The target is a DinB-like domain-containing protein from unclassified Chloroflexota, possibly a single domain of it: MTVSDRAAALADEFQERFATLDRLLQPLTTAQWALPCSGEGWPVGYVAHHIGQGIVRPRGWIEQVLVGEEPFAFDWEVTHELNRRRSARLGLPPRDETLRFLKVTAEHFGALVRSLSDEQLDRIGFAQRDARRDVAWVVKLVMRHIDEHRAGILGAIAGGGQRGGH

The starting design is an 81-residue minibinder: MSPEDYEIYIQFLDDGFQVRDAINDLELFGDNPADLKKLRKELDKAMEKFEKSAKKYAKVREKYTDPDSPNSPADFFSLLR

This is the structural model for those sequences.
């Protein structure tokens, strides 16, 4: 059993970020679920699902390091292309299934983070060219990814069917 | 890397991530018996696709195993360990 004040604080922060996202998504209508976000023009529902993938994948990166594997080696160009292909394939994910996916995924991630020791938080969990980042940084990246996409959803909803062109 | 070889590489990665996604879905939702048969079928489909693209990628990787080649994917592939 590991007791880490840092891990507990990060887990609490993540859970608050997720709760904020969940409160935004729960009342969305079917029409709002389909609205395009700016940027890549993804529908709100796909962006919600994409947020969930941005929790599941970093959970995998952390778990990899916890069992002694090498840190994940990130490549932006490859990641962007894979995201483009997934968005084209998945289209508009079903609302109720996506909300369930998000909740279960967030529960698993929060539990993982809360279980981490100080030593585990300080392990290198991410690599990109000349930059190496610890597991704590990966947890913060997950939260930033949630915040960025939540802002995109808010923008789409505030526009109420705006014509995207970014 | 040639555009054709890059496409084979990207498809290999995309299919591999679809297998990982299917495994994650089983871990997250496999406790529900109503979903389990569908989830296993989706994993089998993803595995079949991945096996085909992995065979194509193996041939592409062999083209680029010369570390002296300026277009060698050896450093590129090391990012995916």
């Amino acid at each position: 059993m590991t007791v880490s004040d840092r891990a507990a604080a990060l887990a609490d922060e993540f859970q608050e970020r997720f709760a904020t996202l969940d409160r935004l998504l729960q009342p969305l209508t079917t029409a709002q679920w389909a609205l395009p976000c700016s940027g890549e023009g993804w529908p709100v529902g796909y962006v919600a699902h994409h947020i969930g993938q941005g929790i599941v994948r970093p959970r995998g990166w952390i778990e990899q390091v916890l069992v002694g594997e090498e840190p994940f080696a990130f490549d932006w160009e490859v990641t962007h292309e894979l995201n483009r292909r997934r968005s084209a394939r998945l289209g508009l994910p079903p609302r109720d299934e996506t909300l369930r996916f998000l909740k279960v995924t967030a529960e698993h991630f929060g539990a993982l983070v809360r279980s981490l020791s100080d030593e585990q938080l300080d392990r290198i969990g991410f690599a990109q060219r000349d930059a190496r980042r610890d597991v704590a940084w990966v947890v913060k990246l997950v939260m930033r990814h949630i915040d960025e996409h939540r802002a995109g959803i808010l923008g789409a909803i505030a526009g109420g069917g705006q014509r995207g062109g970014h | 890397m040639s555009p054709e070889d890059y496409e084979i590489y990207i498809q290999f990665l995309d299919d591999g991530f679809q297998v990982r996604d299917a495994i994650n879905d089983l871990e997250l939702f496999g406790d529900n018996p109503a979903d389990l048969k569908k989830l296993r079928k989706e994993l089998d489909k993803a595995m079949e696709k991945f096996e085909k693209s992995a065979k194509k990628y193996a041939k592409v990787r062999e083209k680029y195993t010369d570390p002296d080649s300026p277009n060698s994917p050896a450093d590129f592939f090391s990012l995916l360990r």

The site is largely helical. The binder's first helix lies across one patch formed by the target's Val78 and Leu82, bordered by Arg57, Arg85 and Arg89, and reaches another around Phe101 and Val104, beside Arg100. All structures and binding outcomes here come from computation, and none has been measured. Each round makes substitutions in the best binder so far, called the parent sequence.

## Round 1: Gln18Ala

The binder's Gln18, in the first helix, rests against the target's Arg89. Following Gln18Ala, the target is predicted to be bound less well than by the parent sequence. The variant cannot be placed reliably on the target. Alanine is probably too short to reach the arginine, and the substitution is dropped.

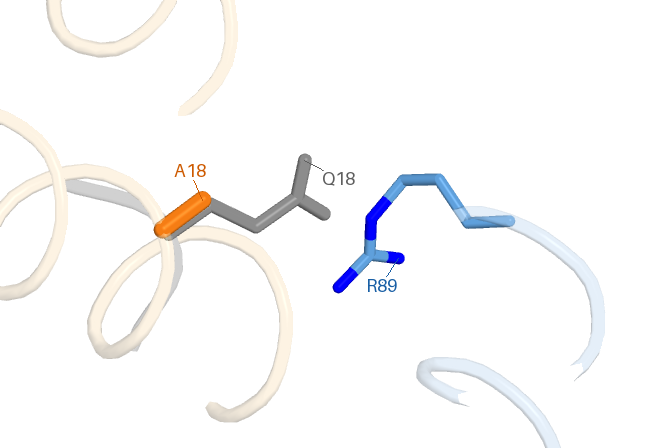
Gln18Ala beside the target's Arg89, with the old side chain gray, the new one orange and target residues blue. In every panel, a dashed line is a polar contact in that particular model; the text goes by what most predictions agree on, which may be fewer bonds.

## Round 2: Asp14Ile + Phe29Val

In the same helix, Asp14 touches the target's Leu82 and Arg85 and forms a salt bridge with Arg89, while Phe29 lies against Arg100, Phe101 and Val104. Carrying both substitutions, the binder is expected to attach far less firmly. No dependable binding arrangement emerges, and neither change is kept. Losing the charge pair, the aromatic surface or both could be responsible.

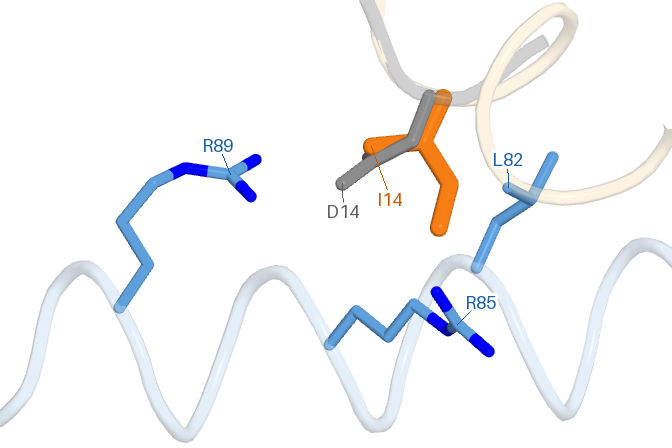
Asp14Ile, laid onto the parent's pose, with the target's Leu82, Arg85 and Arg89.

## Round 3: Ser69Arg + Asn71Ala + Ser72Phe

These binder residues sit in a loop near the C-terminus and make no lasting contact with the target. If all three substitutions are made, predicted binding is better, and the variant becomes the parent sequence.

The new side chains also lack steady contacts. The binder shifts, taking its Asn24 off the target's Val56 and its Phe29 off Val104. A change in the loop's preferred shape might be involved, but the contacts do not explain the gain.

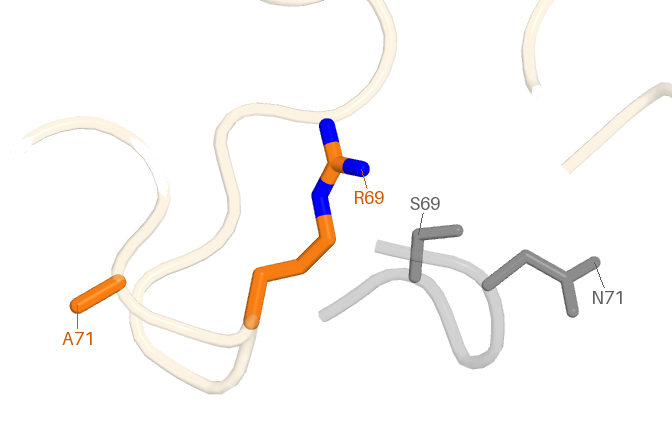
Asn71Ala and Ser69Arg, with the old binder laid onto the new pose and no target residue close enough to draw.

## Round 4: Asp21Gln

The binder's Asp21, in the first helix, now hydrogen-bonds to the target's Gln53. Following Asp21Gln, modelled binding is far weaker than the parent's, so aspartate stays. The variant's position on the target is uncertain. Glutamine can also form hydrogen bonds, which suggests that aspartate's shorter reach or its negative charge matters on this arginine-rich surface.

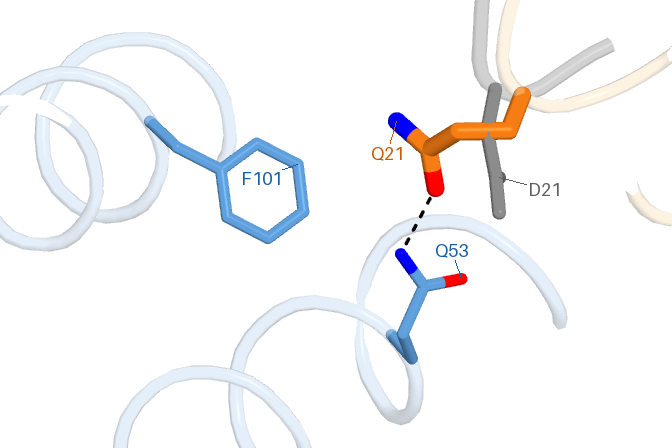
Asp21Gln with the target's Gln53 and Phe101.

## Round 5: Tyr6His

Near the start of the first helix, Tyr6 leans on the target's Val78. Carrying Tyr6His, the binder is predicted to hold less firmly, and the change is discarded. Histidine finds no steady partner, although the binder's Ser78 gains contact with the target's Gln64. The smaller, more polar ring probably covers the valine poorly.

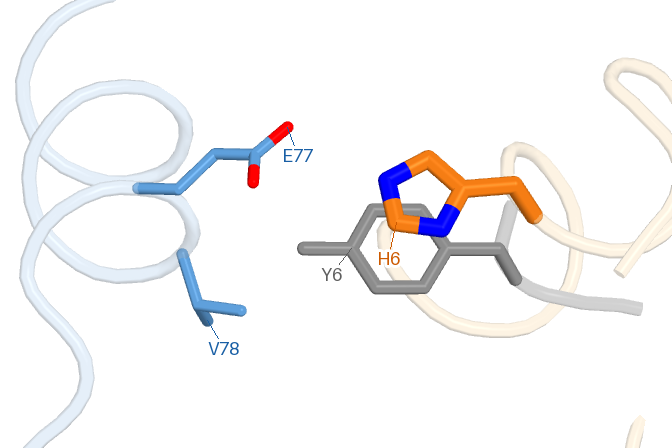
Tyr6His with the target's Glu77 and Val78.

## Round 6: Phe17Arg + Leu28Ala

Both positions are in the first helix, Phe17 against the target's Arg57 and Leu82, and Leu28 against Phe101 and Val104. If both are replaced, computed binding is far poorer, and the parent stands. No convincing complex is found. Arginine would bring positive charge near Arg57, and alanine would leave hydrophobic surface uncovered; either could account for the loss.

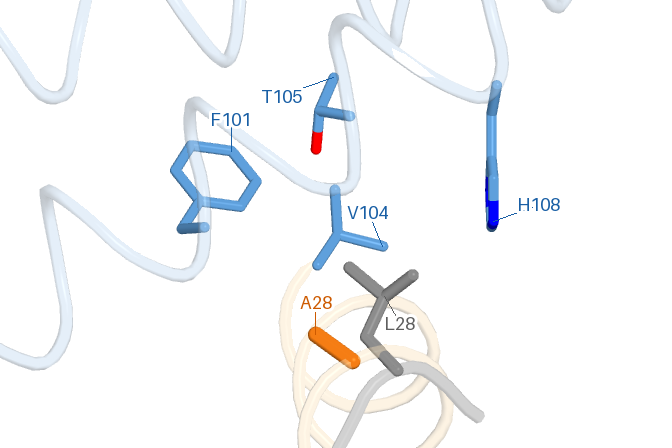
Leu28Ala, laid onto the parent's pose, with the target's Phe101, Val104, Thr105 and His108.

## Round 7: Tyr6Trp

The binder's Tyr6 still contacts the target's Val78. Following Tyr6Trp, the target is expected to be bound better than by the parent sequence, and tryptophan is carried forward. Its ring system lies against Glu77 as well as Val78. With histidine worse than tyrosine and tryptophan better, this position appears to reward a broad aromatic surface.

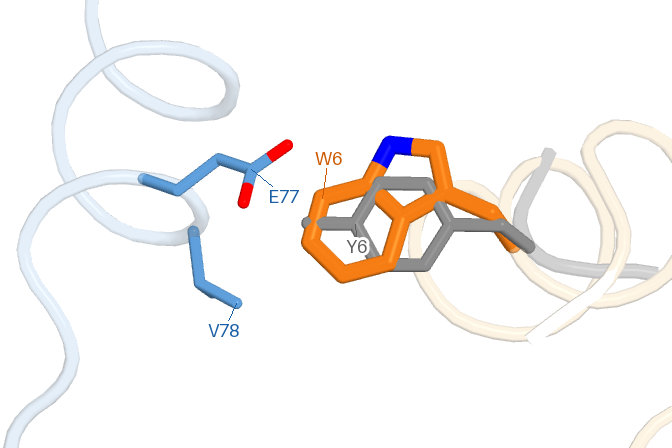
Tyr6Trp with the target's Glu77 and Val78.

## Round 8: Phe17Leu + Glu48Lys

The binder's Phe17 touches the target's Arg57 and Leu82, whereas Glu48, in the second helix, has no regular contact. Carrying this pair, the binder is predicted to attach more firmly, and both substitutions enter the parent sequence.

Leu17 keeps the same partners, and Lys48 remains off the interface. Leucine may fit more comfortably, or lysine may alter the binder's own electrostatics, but the contacts do not tell which helps.

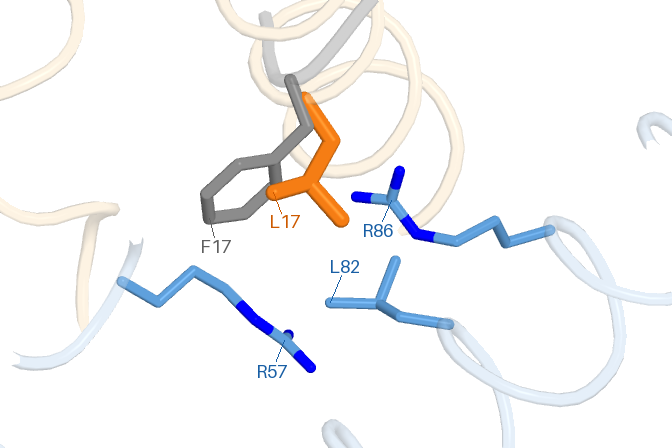
Phe17Leu with the target's Arg57, Leu82 and Arg86.

## Round 9: Asp75Asn

Asp75, in the binder's C-terminal loop, only grazes the target's Gln64. If Asp75Asn is made, predicted binding is comparable, and the parent is retained. Asparagine brushes Gln64 and the target loop residues Pro71, Phe72 and Ala73. Such glancing contacts seem to add little, and the charge appears dispensable.

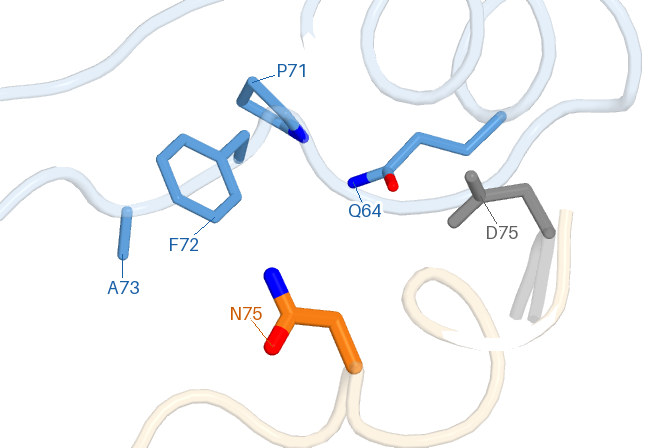
Asp75Asn, with the old binder laid onto the new pose, near the target's Gln64, Pro71, Phe72 and Ala73.

## Round 10: Leu28Ile

At the end of the first helix, Leu28 covers the target's Phe101 and Val104. Following Leu28Ile, modelled binding is stronger than the parent's, and the substitution is adopted. Isoleucine preserves those contacts, adds packing against Arg100 and forms a backbone hydrogen bond to it. Since the two side chains are isomers, the benefit probably comes from shape, with branching nearer the backbone seating the helix end better.

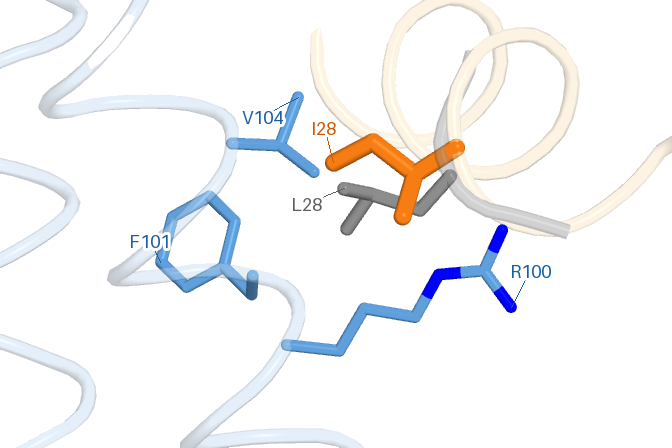
Leu28Ile with the target's Arg100, Phe101 and Val104.

## Round 11: Asp14Asn

The binder's Asp14 lies against the target's Leu82 and Arg85 and pairs with Arg89. Carrying Asp14Asn, the binder is expected to attach less firmly, so aspartate remains. Asparagine retains only the Arg85 contact, and Arg89 pairs with the binder's Asp21 instead. Because the size hardly changes, the loss points to the negative charge, which may also have been missed in round 2.

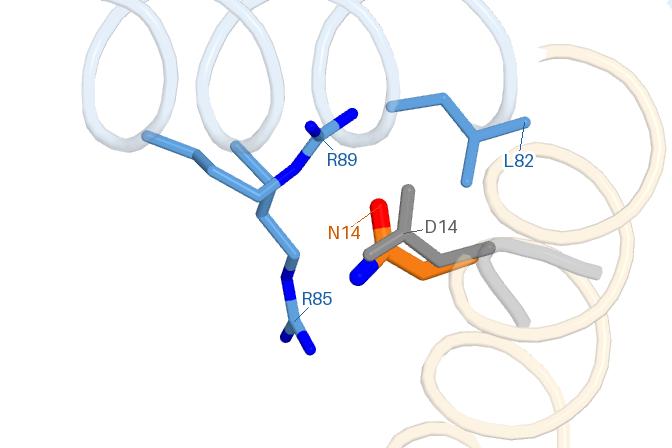
Asp14Asn with the target's Leu82, Arg85 and Arg89.

## Round 12: Ala74Asn

In the binder's C-terminal loop, Ala74 lightly touches the target's Gln64 and Ala73. If Ala74Asn is made, computed binding is about the same, and the change is not kept. Asparagine hydrogen-bonds to the backbone of the target's Ala73, but that bond may merely replace one with water.

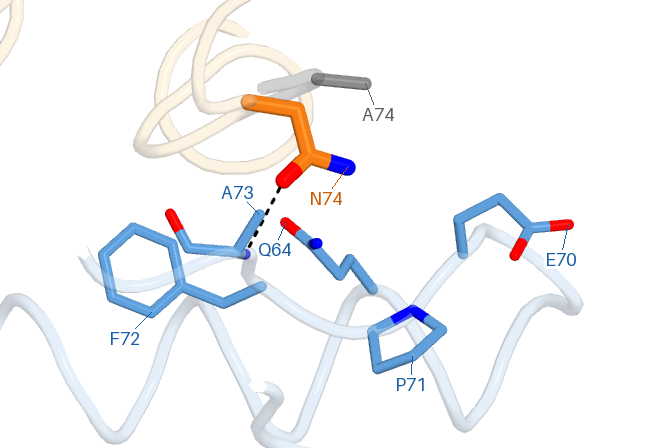
Ala74Asn with the target's Gln64, Glu70, Pro71, Phe72 and Ala73.

## Round 13: Ile10Tyr + Asp75Ser

Ile10, in the first helix, nestles among the target's Val78, Glu81 and Arg85, and the binder's Asp75 now rests on Phe72. Following these substitutions, the target is predicted to be bound far less well, and both are rejected.

The new residues keep the same partners, but neighbouring contacts disappear: the binder's Trp6 leaves the target's Glu77, Gln11 loses its hydrogen bond to Arg85, and Asp14 leaves Leu82. A bulky tyrosine wedging the helix away is plausible, although serine's part cannot be separated.

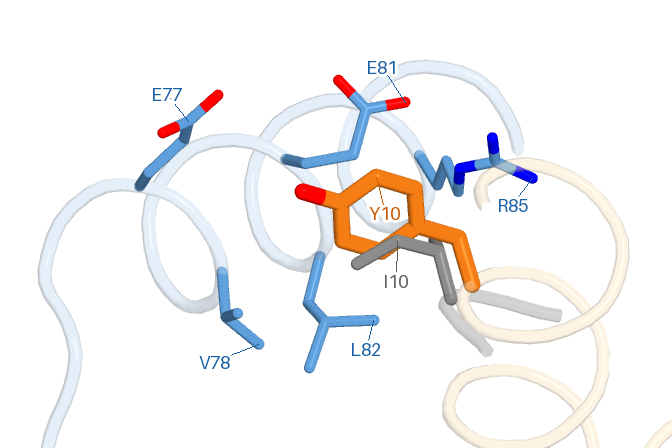
Ile10Tyr with the target's Glu77, Val78, Glu81, Leu82 and Arg85.

## Round 14: Asp14Leu + Asn24Met + Ile28Glu

Along the first helix, Asp14 contacts the target's Leu82, Arg85 and Arg89, Asn24 skims Val56 and Arg59, and Ile28 engages Arg100, Phe101 and Val104. Carrying all three substitutions, the binder is expected to hold far less firmly, and the parent is unchanged. The variant has no reliable placement. It gives up a salt bridge and puts a charge on a hydrophobic patch, both likely costs, though no single cause is isolated.

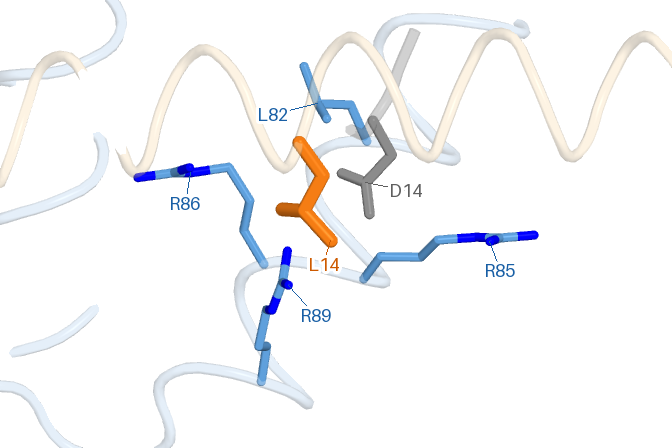
Asp14Leu with the target's Leu82, Arg85, Arg86 and Arg89.

## Round 15: Leu13Ala + Leu17Thr

These binder leucines, one helical turn apart, both touch the target's Leu82. If both are replaced, predicted binding is comparable, and the leucines stay. Ala13 still reaches Leu82, Thr17 just brushes Leu82, Arg86 and Arg89, and the binder's Tyr9 gains contact with Val78. That addition may compensate, but large side chains seem unnecessary at 13 and 17.

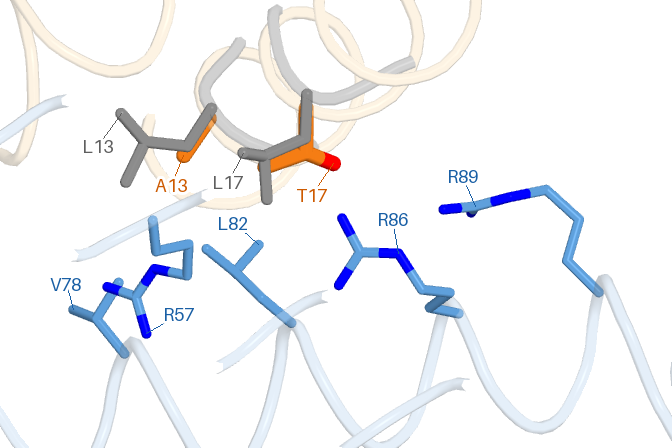
Leu17Thr and Leu13Ala with the target's Arg57, Val78, Leu82, Arg86 and Arg89.

## Round 16: Asn24Leu

The binder's Asn24, in the first helix, makes only faint contact with the target's Val56 and Arg59. Following Asn24Leu, the target is expected to be bound about as well as by the parent sequence, which is retained. Leucine settles against Val56 and Phe101. The chemistry looks suitable, and the contacts leave the lack of benefit unexplained.

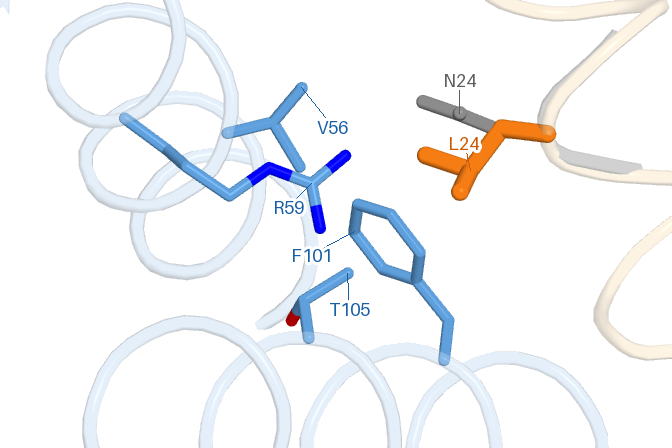
Asn24Leu with the target's Val56, Arg59, Phe101 and Thr105.

## Round 17: Glu27Ala + Asp75Asn

Glu27, late in the first helix, grazes the target's His108, and the binder's Asp75 lies on Phe72. Carrying both substitutions, the binder is predicted to attach with similar firmness, and neither is adopted. Ala27 has no steady contact, and Asn75 only skims the target's Ala73. Both acidic side chains appear peripheral, in agreement with round 9 for position 75.

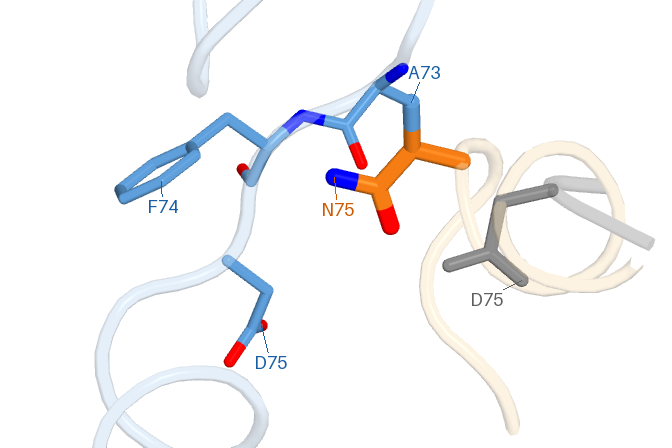
Asp75Asn, with the old binder laid onto the new pose, near the target's Ala73, Phe74 and Asp75.

## Round 18: Phe29Ser + Arg81Glu

The binder's Phe29 now rests against the target's Glu97 and Arg100. Its terminal Arg81 lies on Gly60 and Gln64 and forms a salt bridge with Glu69. If both substitutions are made, modelled binding is poorer, and they are discarded.

The binder shifts, Ser29 scarcely reaches Arg100, and Glu81 has no stable contact with the target. Loss of the ring, reversal of the charge facing Glu69, or both may be the cause.

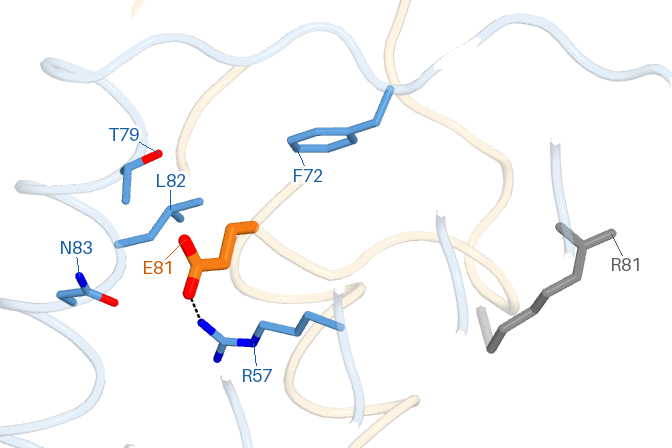
Arg81Glu, with the old binder laid onto the new pose, near the target's Arg57, Phe72, Thr79, Leu82 and Asn83.

## What the target asks of a binder

The best design comes from round 10 and carries Tyr6Trp + Phe17Leu + Leu28Ile + Glu48Lys + Ser69Arg + Asn71Ala + Ser72Phe. It is predicted to bind far better than the starting design, through a confidently modelled interface.

Its sequence is: MSPEDWEIYIQFLDDGLQVRDAINDLEIFGDNPADLKKLRKELDKAMKKFEKSAKKYAKVREKYTDPDRPAFPADFFSLLR

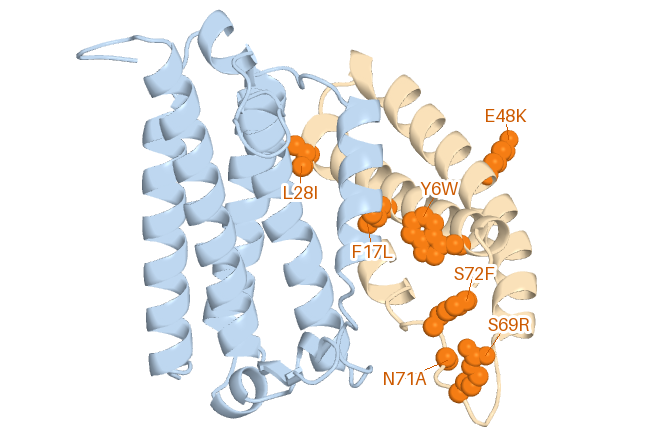
The whole final complex, with the target pale blue, the binder pale orange and side chains that differ from the start as orange spheres.

The predictions favor a first helix with hydrophobic contacts at both ends and polar residues facing the target's arginines between them. Binder position 6 prefers tryptophan near the target's Glu77 and Val78, and position 28 prefers isoleucine against Arg100, Phe101 and Val104. In between, the binder should keep Asp14 for the target's Arg89, Gln18 against that same arginine, and Asp21, which finally pairs with Arg86 and hydrogen-bonds to Gln53.

The binder's Ile10, Phe29 and Arg81 also look worth preserving, although each was changed only in combination. Positions 13, 17, 24, 27, 74 and 75 tolerate at least some substitutions, and extra contacts there do not necessarily improve predicted binding.

The predictions argue most directly against neutralizing Asp14 or Asp21 and against shrinking the side chain at 6 or 18. More tentatively, they discourage a bulky ring at 10, positive charge at 17, a small or acidic residue at 28, a smaller residue at 29, and negative charge at 81.